# Mutating a minibinder against ComK

The starting design is a 68-residue minibinder that lays two helices across the Staphylococcus competence protein ComK.

Target sequence: MKCISTHSLLYIQTAFSTNVETYIQYEHYAIHLPCTPEKTLHYLLELHQKSYHNQCMLSKNILNIKKFIPIYINEETILFPVTQKRAPIKYFINARNIIGIHSSIHTTMIVFEDGTTIELNIPYTLVTKKWQESLTVGHIIEKTTFY

Starting design: SDADKEEKRMFFTGFLTATKKDLRIARRRLRRARASGLASPAYIRRLERRIVELKESIAFLKRKIAGI

A model of the two together, with the target as the first chain:
Amino acid sequence: MKCISTHSLLYIQTAFSTNVETYIQYEHYAIHLPCTPEKTLHYLLELHQKSYHNQCMLSKNILNIKKFIPIYINEETILFPVTQKRAPIKYFINARNIIGIHSSIHTTMIVFEDGTTIELNIPYTLVTKKWQESLTVGHIIEKTTFY
Amino acid sequence: SDADKEEKRMFFTGFLTATKKDLRIARRRLRRARASGLASPAYIRRLERRIVELKESIAFLKRKIAGI
């Protein structure tokens, strides 16, 4: 069951401003939060009566993977990481809003439904693989879960 | 702890703010769609449903914040 609307949520990333640790990009606006991106993800899951541990294990079991685990929140929102745990800037991308992914020489550009873009210093093949894995997780959960 | 509760309250308040912005945008779009006379009935119904969902989310978030 969807507890809050996350339809317009595009991505979550690390922010480096005074008293701000997380930047959340929505369609047409953004917000800044004093919590880390990881805590932001955990509180978002709590609002949906879920936990990071459970959702992480669910995706690991579905995909048989160990790293860069997509996290299912609800039908509108599946957040996948594209950076290592220790990276100085972290990104969690909502797979449900992506309409295109384009490669440059060393970067990847993601295009969202509303025309917003983000350019990442992350390999194209990693981003596309995680996008496909996220959609697979969503499909399986929604077809097999009686919630 | 009191610090953990305050952090959670700040976080949920941030989501409440975002949801209120979404509602304002959806209401503006619905007003424009109705005034134009060119919007499809399906588009108008989608905006109406989204507004209902956003109002429900706001009520839910207010309850969660009050319970901290």
């Amino acid at each position: 069951m969807k507890c809050i609307s996350t339809h317009s949520l595009l991505y979550i990333q690390t922010a480096f401003s005074t008293n701000v640790e997380t930047y959340i990009q929505y369609e047409h606006y953004a917000i800044h939060l004093p919590c880390t991106p990881e805590k932001t993800l955990h509180y978002l899951l709590e609002l949906h009566q879920k936990s990071y541990h459970n959702q992480c294990m669910l995706s690991k079991n579905i995909l048989n993977i160990k790293k860069f685990i997509p996290i299912y929140i609800n039908e509108e929102t599946i957040l996948f990481p594209v950076t290592q745990k220790r990276a100085p800037i972290k990104y969690f991308i909502n797979a449900r809003n992506i309409i295109g992914i384009h490669s440059s020489i060393h970067t990847t550009m993601i295009v969202f439904e509303d025309g917003t873009t983000i350019e990442l210093n992350i390999p194209y093949t990693l981003v596309t693989k995680k996008w496909q894995e996220s959609l697979t997780v969503g499909h399986i959960i929604e077809k097999t879960t009686f919630y | 702890s009191d610090a953990d509760k305050e952090e959670k309250r700040m976080f949920f308040t941030g989501f409440l703010t975002a949801t209120k912005k979404d509602l304002r945008i959806a209401r503006r779009r619905l007003r424009r769609a109705r005034a134009s006379g060119l919007a499809s009935p399906a588009y108008i119904r989608r905006l109406e449903r989204r507004i209902v969902e956003l109002k429900e989310s706001i009520a839910f978030l207010k309850r969660k914040i009050a319970g901290i």

On the first helix, F11, F12 and F15 cover a hydrophobic patch around target L33, Y43, L44 and L47, while E7 and K8 form salt bridges with target K39 and E46. Further along, binder A18, K21, D22 and I25 surround target Y29. The second helix rests S57, F60 and L61 against target I4.

All structures here are modeled, so every effect on binding is a prediction rather than a measurement. Each candidate mutates the current lead, the best binder so far.

## E7M/R29T

Is it true that E7M/R29T would leave binding unaffected?

Prediction: No, binding would drop sharply. M7 still touches target C35 but gives up the salt bridge to K39 and the hydrogen bond to Y43. The shorter T29 loses the hydrogen bond to target H28. These polar links probably matter, though their individual costs cannot be separated.

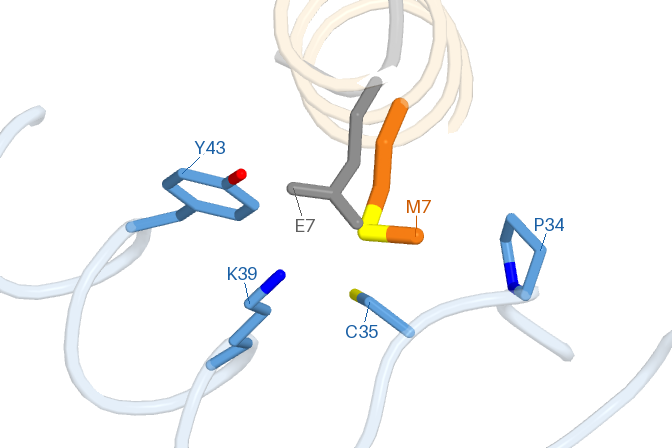
E7M beside target C35, K39 and Y43, with the old side chain gray, the new one orange and target residues blue. These views use one predicted model apiece and draw its polar contacts as dashes; only those that persist from model to model count as bonds in the text.

## G14M/I25S

If G14M/I25S were made, would binding suffer?

Prediction: Yes, it would suffer badly. M14 reaches target L33, but S25 lets go of target H28 and Y29. Binder K21 also leaves that tyrosine, and A18 loses its backbone hydrogen bond to it. This loosening seems to outweigh the added hydrophobic contact.

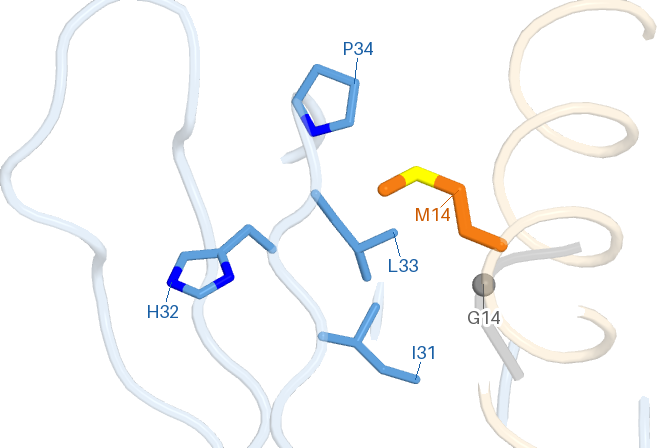
G14M near target I31, H32, L33 and P34.

## A18S/L61Y

True or false: A18S/L61Y would outperform the current lead.

Prediction: False, it would fall far short. In the lead, A18 nestles among target Y26, Y29 and I31, and L61 meets target I4 and L47. Hydroxyl groups or extra bulk may suit these sites poorly, but the candidate cannot be placed reliably, so its contacts are unknown.

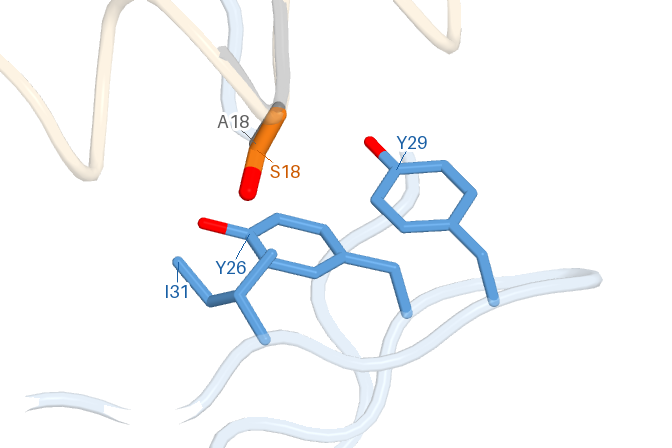
A18S, laid onto the earlier design's pose, beside target Y26, Y29 and I31.

## L38R/L54H

Claim: L38R/L54H binds better than the current lead. Agree or disagree?

Prediction: Agree, it binds better and becomes the current lead. Binder position 38 lies in a loop and makes no lasting target contact with either side chain. L54 only grazes target S5, and H54 grazes target S5 and H7. The contacts do not explain the gain.

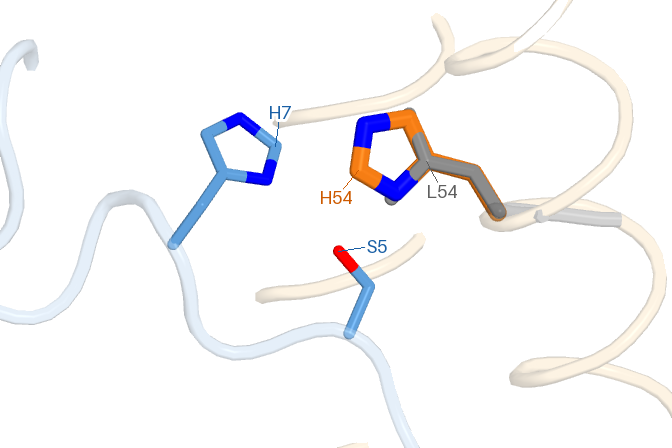
L54H next to target S5 and H7.

## T19Q/K21I

Is it true that T19Q/K21I would leave binding unaffected?

Prediction: No, binding would rise, and both mutations carry forward. Where T19 merely brushes target Y29, the longer Q19 hydrogen-bonds to the backbone of target S5. I21 keeps lysine's contact with target Y29, now offering the ring a wholly nonpolar side chain. Either change could be responsible, despite binder A18 slipping off target I31.

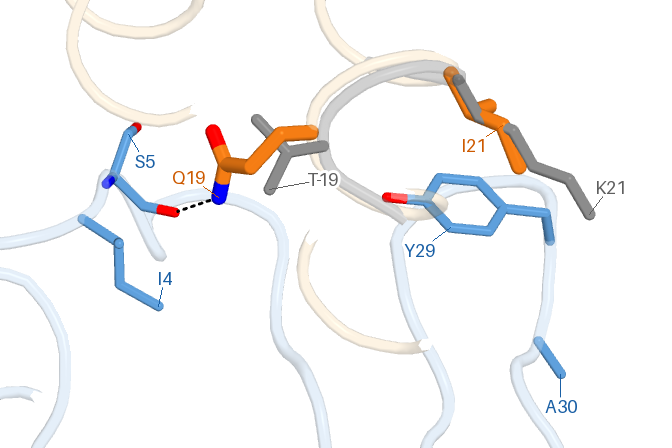
T19Q/K21I with target I4, S5, Y29 and A30.

## F15Y/L61Y

If F15Y/L61Y were made, would binding suffer?

Prediction: Yes, severely. In the lead, F15 lies against target T40, Y43, L44 and L47, and L61 against target I4 and L47. No trustworthy arrangement emerges for the candidate. L61Y also features in the earlier candidate that could not be placed, which makes it a suspect, although neither pair isolates it.

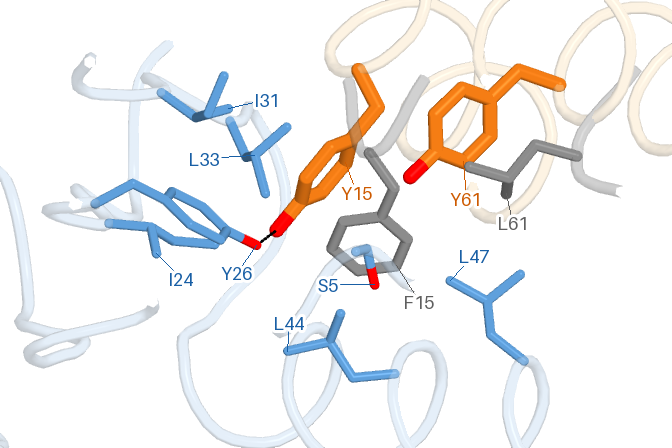
F15Y/L61Y among target I24, Y26, L33, L44 and L47.

## R50Y/S57Y

True or false: R50Y/S57Y would outperform the current lead.

Prediction: False, it would underperform. Y50 loses arginine's contact with target H7. Y57 spreads over target K2 through S5 but forfeits serine's hydrogen bond to the S5 backbone, and binder E53 loses its salt bridge to target K2. Wider coverage apparently cannot repay these losses.

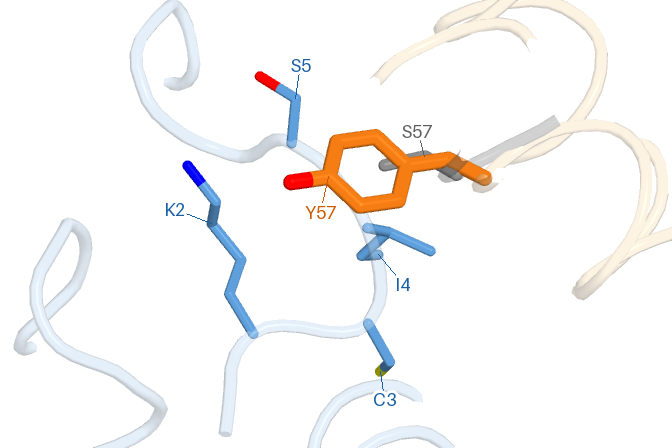
S57Y alongside target K2, C3, I4 and S5.

## A18V

Claim: A18V binds better than the current lead. Agree or disagree?

Prediction: Disagree; it is about equal, so alanine stays. Valine preserves the contacts with target Y26 and Y29, including the backbone hydrogen bond, and also reaches target I31. There seems to be room here, but little reward for filling it.

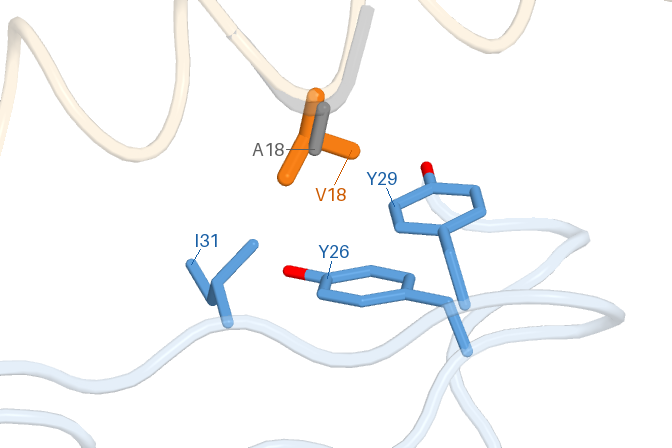
A18V beside target Y26, Y29 and I31.

## D4K/E53H

Is it true that D4K/E53H would leave binding unaffected?

Prediction: Yes, essentially, and the lead stands. Binder position 4 only skims target Y43 with either charge. E53 pairs with target K2 but also sits near the negatively charged target E76, whereas H53 leans on target S5 instead. Losing an attraction and a repulsion together may cancel out.

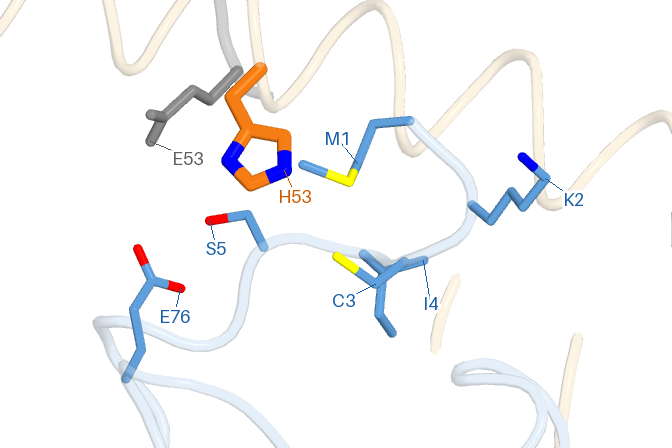
E53H near target K2, S5 and E76.

## F11W/F15Q

If F11W/F15Q were made, would binding suffer?

Prediction: No, it would hold steady, leaving the lead unchanged. Q15 trades phenylalanine's hydrophobic contacts for a hydrogen bond to target Y26. The larger W11 leaves target K39 and picks up target L44 and L47, plausibly covering some of the surface that binder F15 vacates.

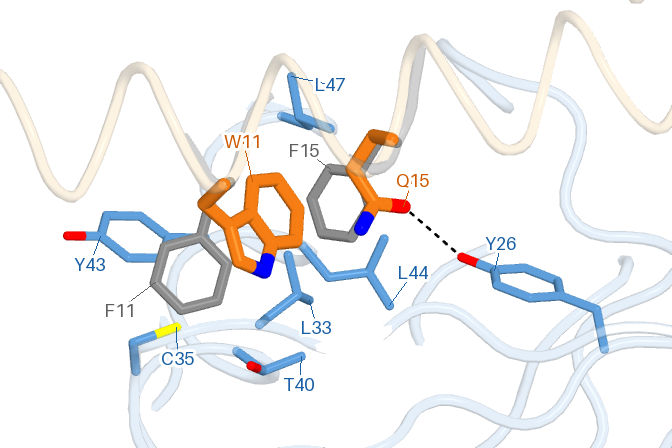
F11W/F15Q among target Y26, L33, Y43, L44 and L47.

## F11Y/A18L

True or false: F11Y/A18L would outperform the current lead.

Prediction: False, it would bind less well. Y11 keeps phenylalanine's contacts and adds hydrogen bonds to target T40 and the T36 backbone. L18 keeps alanine's contacts and adds target I31. These gains do not explain the decline; stripping water from the hydroxyl or fitting in the leucine may carry a cost.

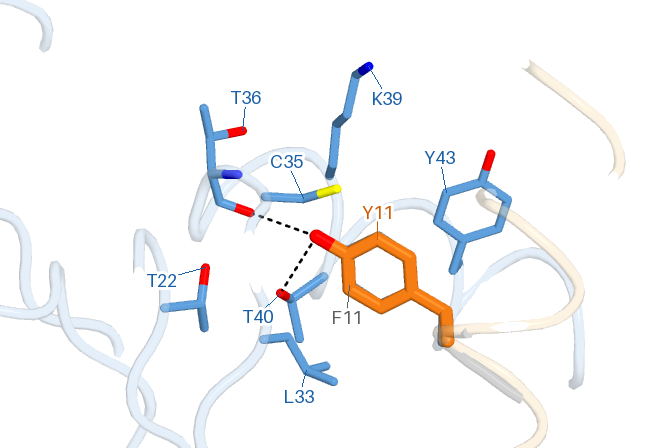
F11Y with target L33, C35, T36, T40 and Y43.

## M10Y/S57F

Claim: M10Y/S57F binds better than the current lead. Agree or disagree?

Prediction: Disagree; it binds worse. Y10 rests on target P34, as methionine does. F57 covers target K2 through S5, but its ring cannot hydrogen-bond to the S5 backbone. The echo of S57Y suggests that a small polar residue fits best, though each ring comes with another mutation.

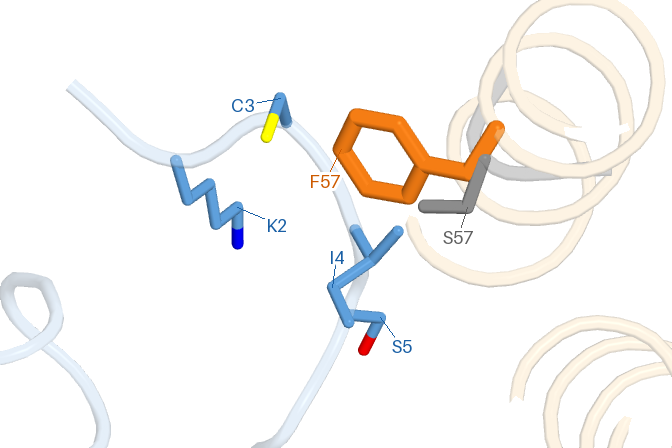
S57F alongside target K2, C3, I4 and S5.

## L61F

Is it true that L61F would leave binding unaffected?

Prediction: No, binding would drop. F61 touches target I4 and L47 just as leucine does, but the first helix's contacts shift. Binder F11 exchanges target C35 and K39 for L47, and binder F12 leaves target Y43. The bulkier ring may disturb how the helices sit.

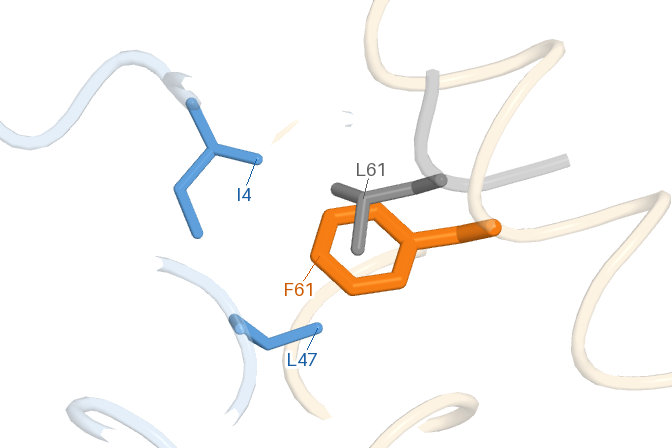
L61F next to target I4 and L47.

## F11V

If F11V were made, would binding suffer?

Prediction: No, it would actually improve, making this the current lead. Valine gives up target L33, C35, K39 and T40, keeps Y43 and gains P34. Binder F60 also reaches target L47. A compact side chain may let the binder settle more comfortably, though the contacts alone do not establish why.

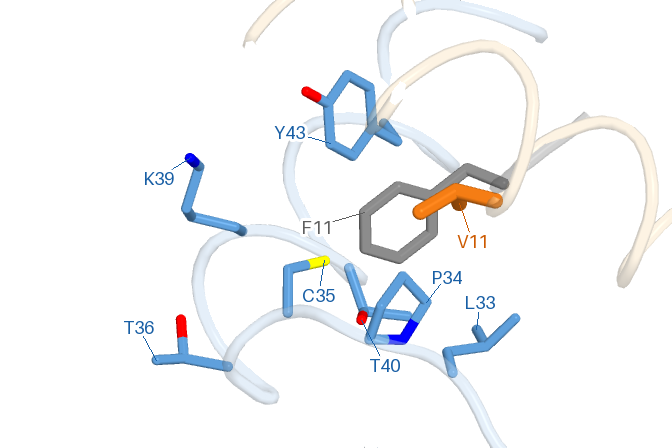
F11V among target L33, P34, C35, K39, T40 and Y43.

## D4E/E7Q

True or false: D4E/E7Q would outperform the current lead.

Prediction: False, the two would tie, so the lead stays. Binder position 4 remains peripheral. Q7 loses the salt bridge to target K39 but retains the contact with C35 and the hydrogen bond to Y43. The charge therefore looks dispensable in this setting.

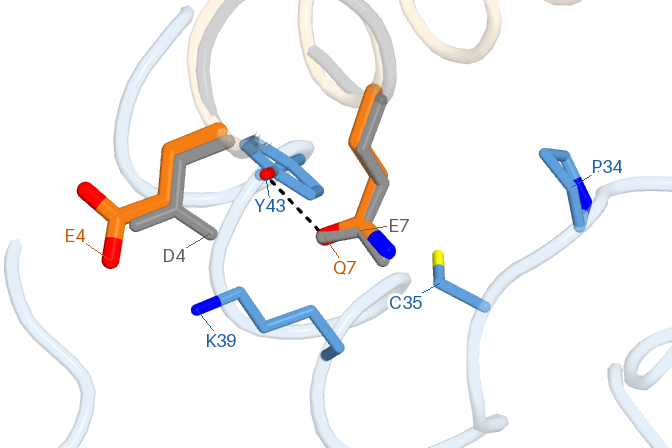
D4E/E7Q near target P34, C35, K39 and Y43.

## A18R

Claim: A18R binds better than the current lead. Agree or disagree?

Prediction: Disagree; it is about equal and is not kept. R18 stays on target Y26, adds I31 and hydrogen-bonds to the backbone of target E27 and Y29. Binder D22, however, loses its hold on target Y29, so gains and losses may balance.

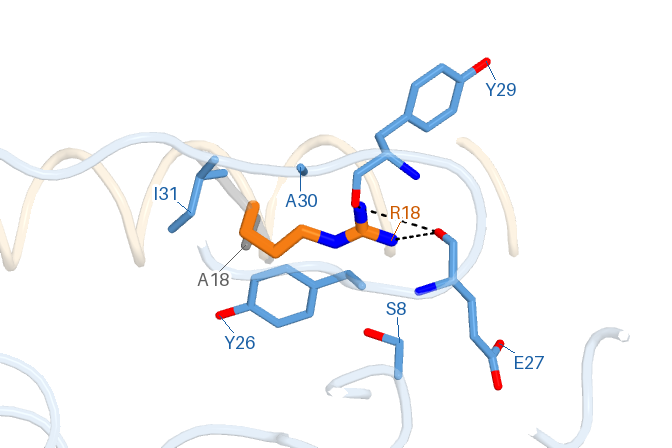
A18R beside target Y26, E27, Y29 and I31.

## What ComK wants from a binder

The best design carries F11V/T19Q/K21I/L38R/L54H and is predicted to bind far better than the start.

Final design: SDADKEEKRMVFTGFLTAQKIDLRIARRRLRRARASGRASPAYIRRLERRIVEHKESIAFLKRKIAGI

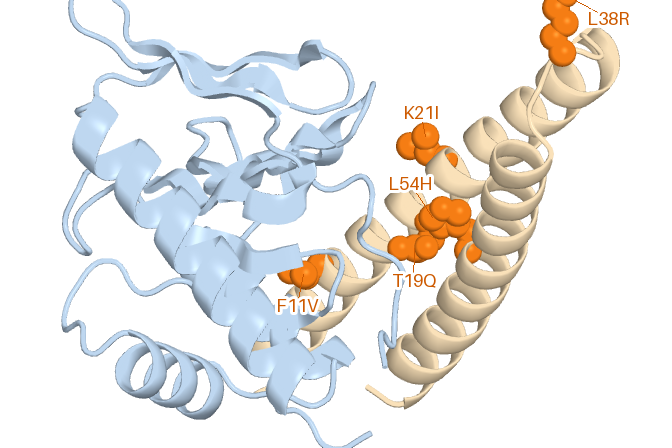
The final complex, with the target pale blue, the binder pale orange and side chains that differ from the start as orange spheres.

The predictions favor nonpolar side chains of the right size over target Y43, L44 and L47. Binder F12 and F15 supply the rings, while valine beats phenylalanine at 11. At the patch's edge, either glutamate or glutamine at binder position 7 supplies a hydrogen bond to target Y43.

Around target Y29, they favor keeping binder I21, D22 and I25 in contact, along with the backbone hydrogen bond from position 18, where alanine is enough. Binder R29 bonds to the neighboring target H28.

Near the target's N terminus, the favored design uses binder Q19 and S57 to hydrogen-bond to the backbone of target S5, with binder F60 and L61 covering target I4. In the final model, binder H54 also bonds to target H7.

The predictions argue against aromatic rings at binder position 61 and, on evidence from paired mutations, against rings at 57 or stripping away the contacts at 7, 25 and 29. Extra contact alone is a poor guide, since several bulkier candidates touch more of ComK locally without any gain in predicted binding.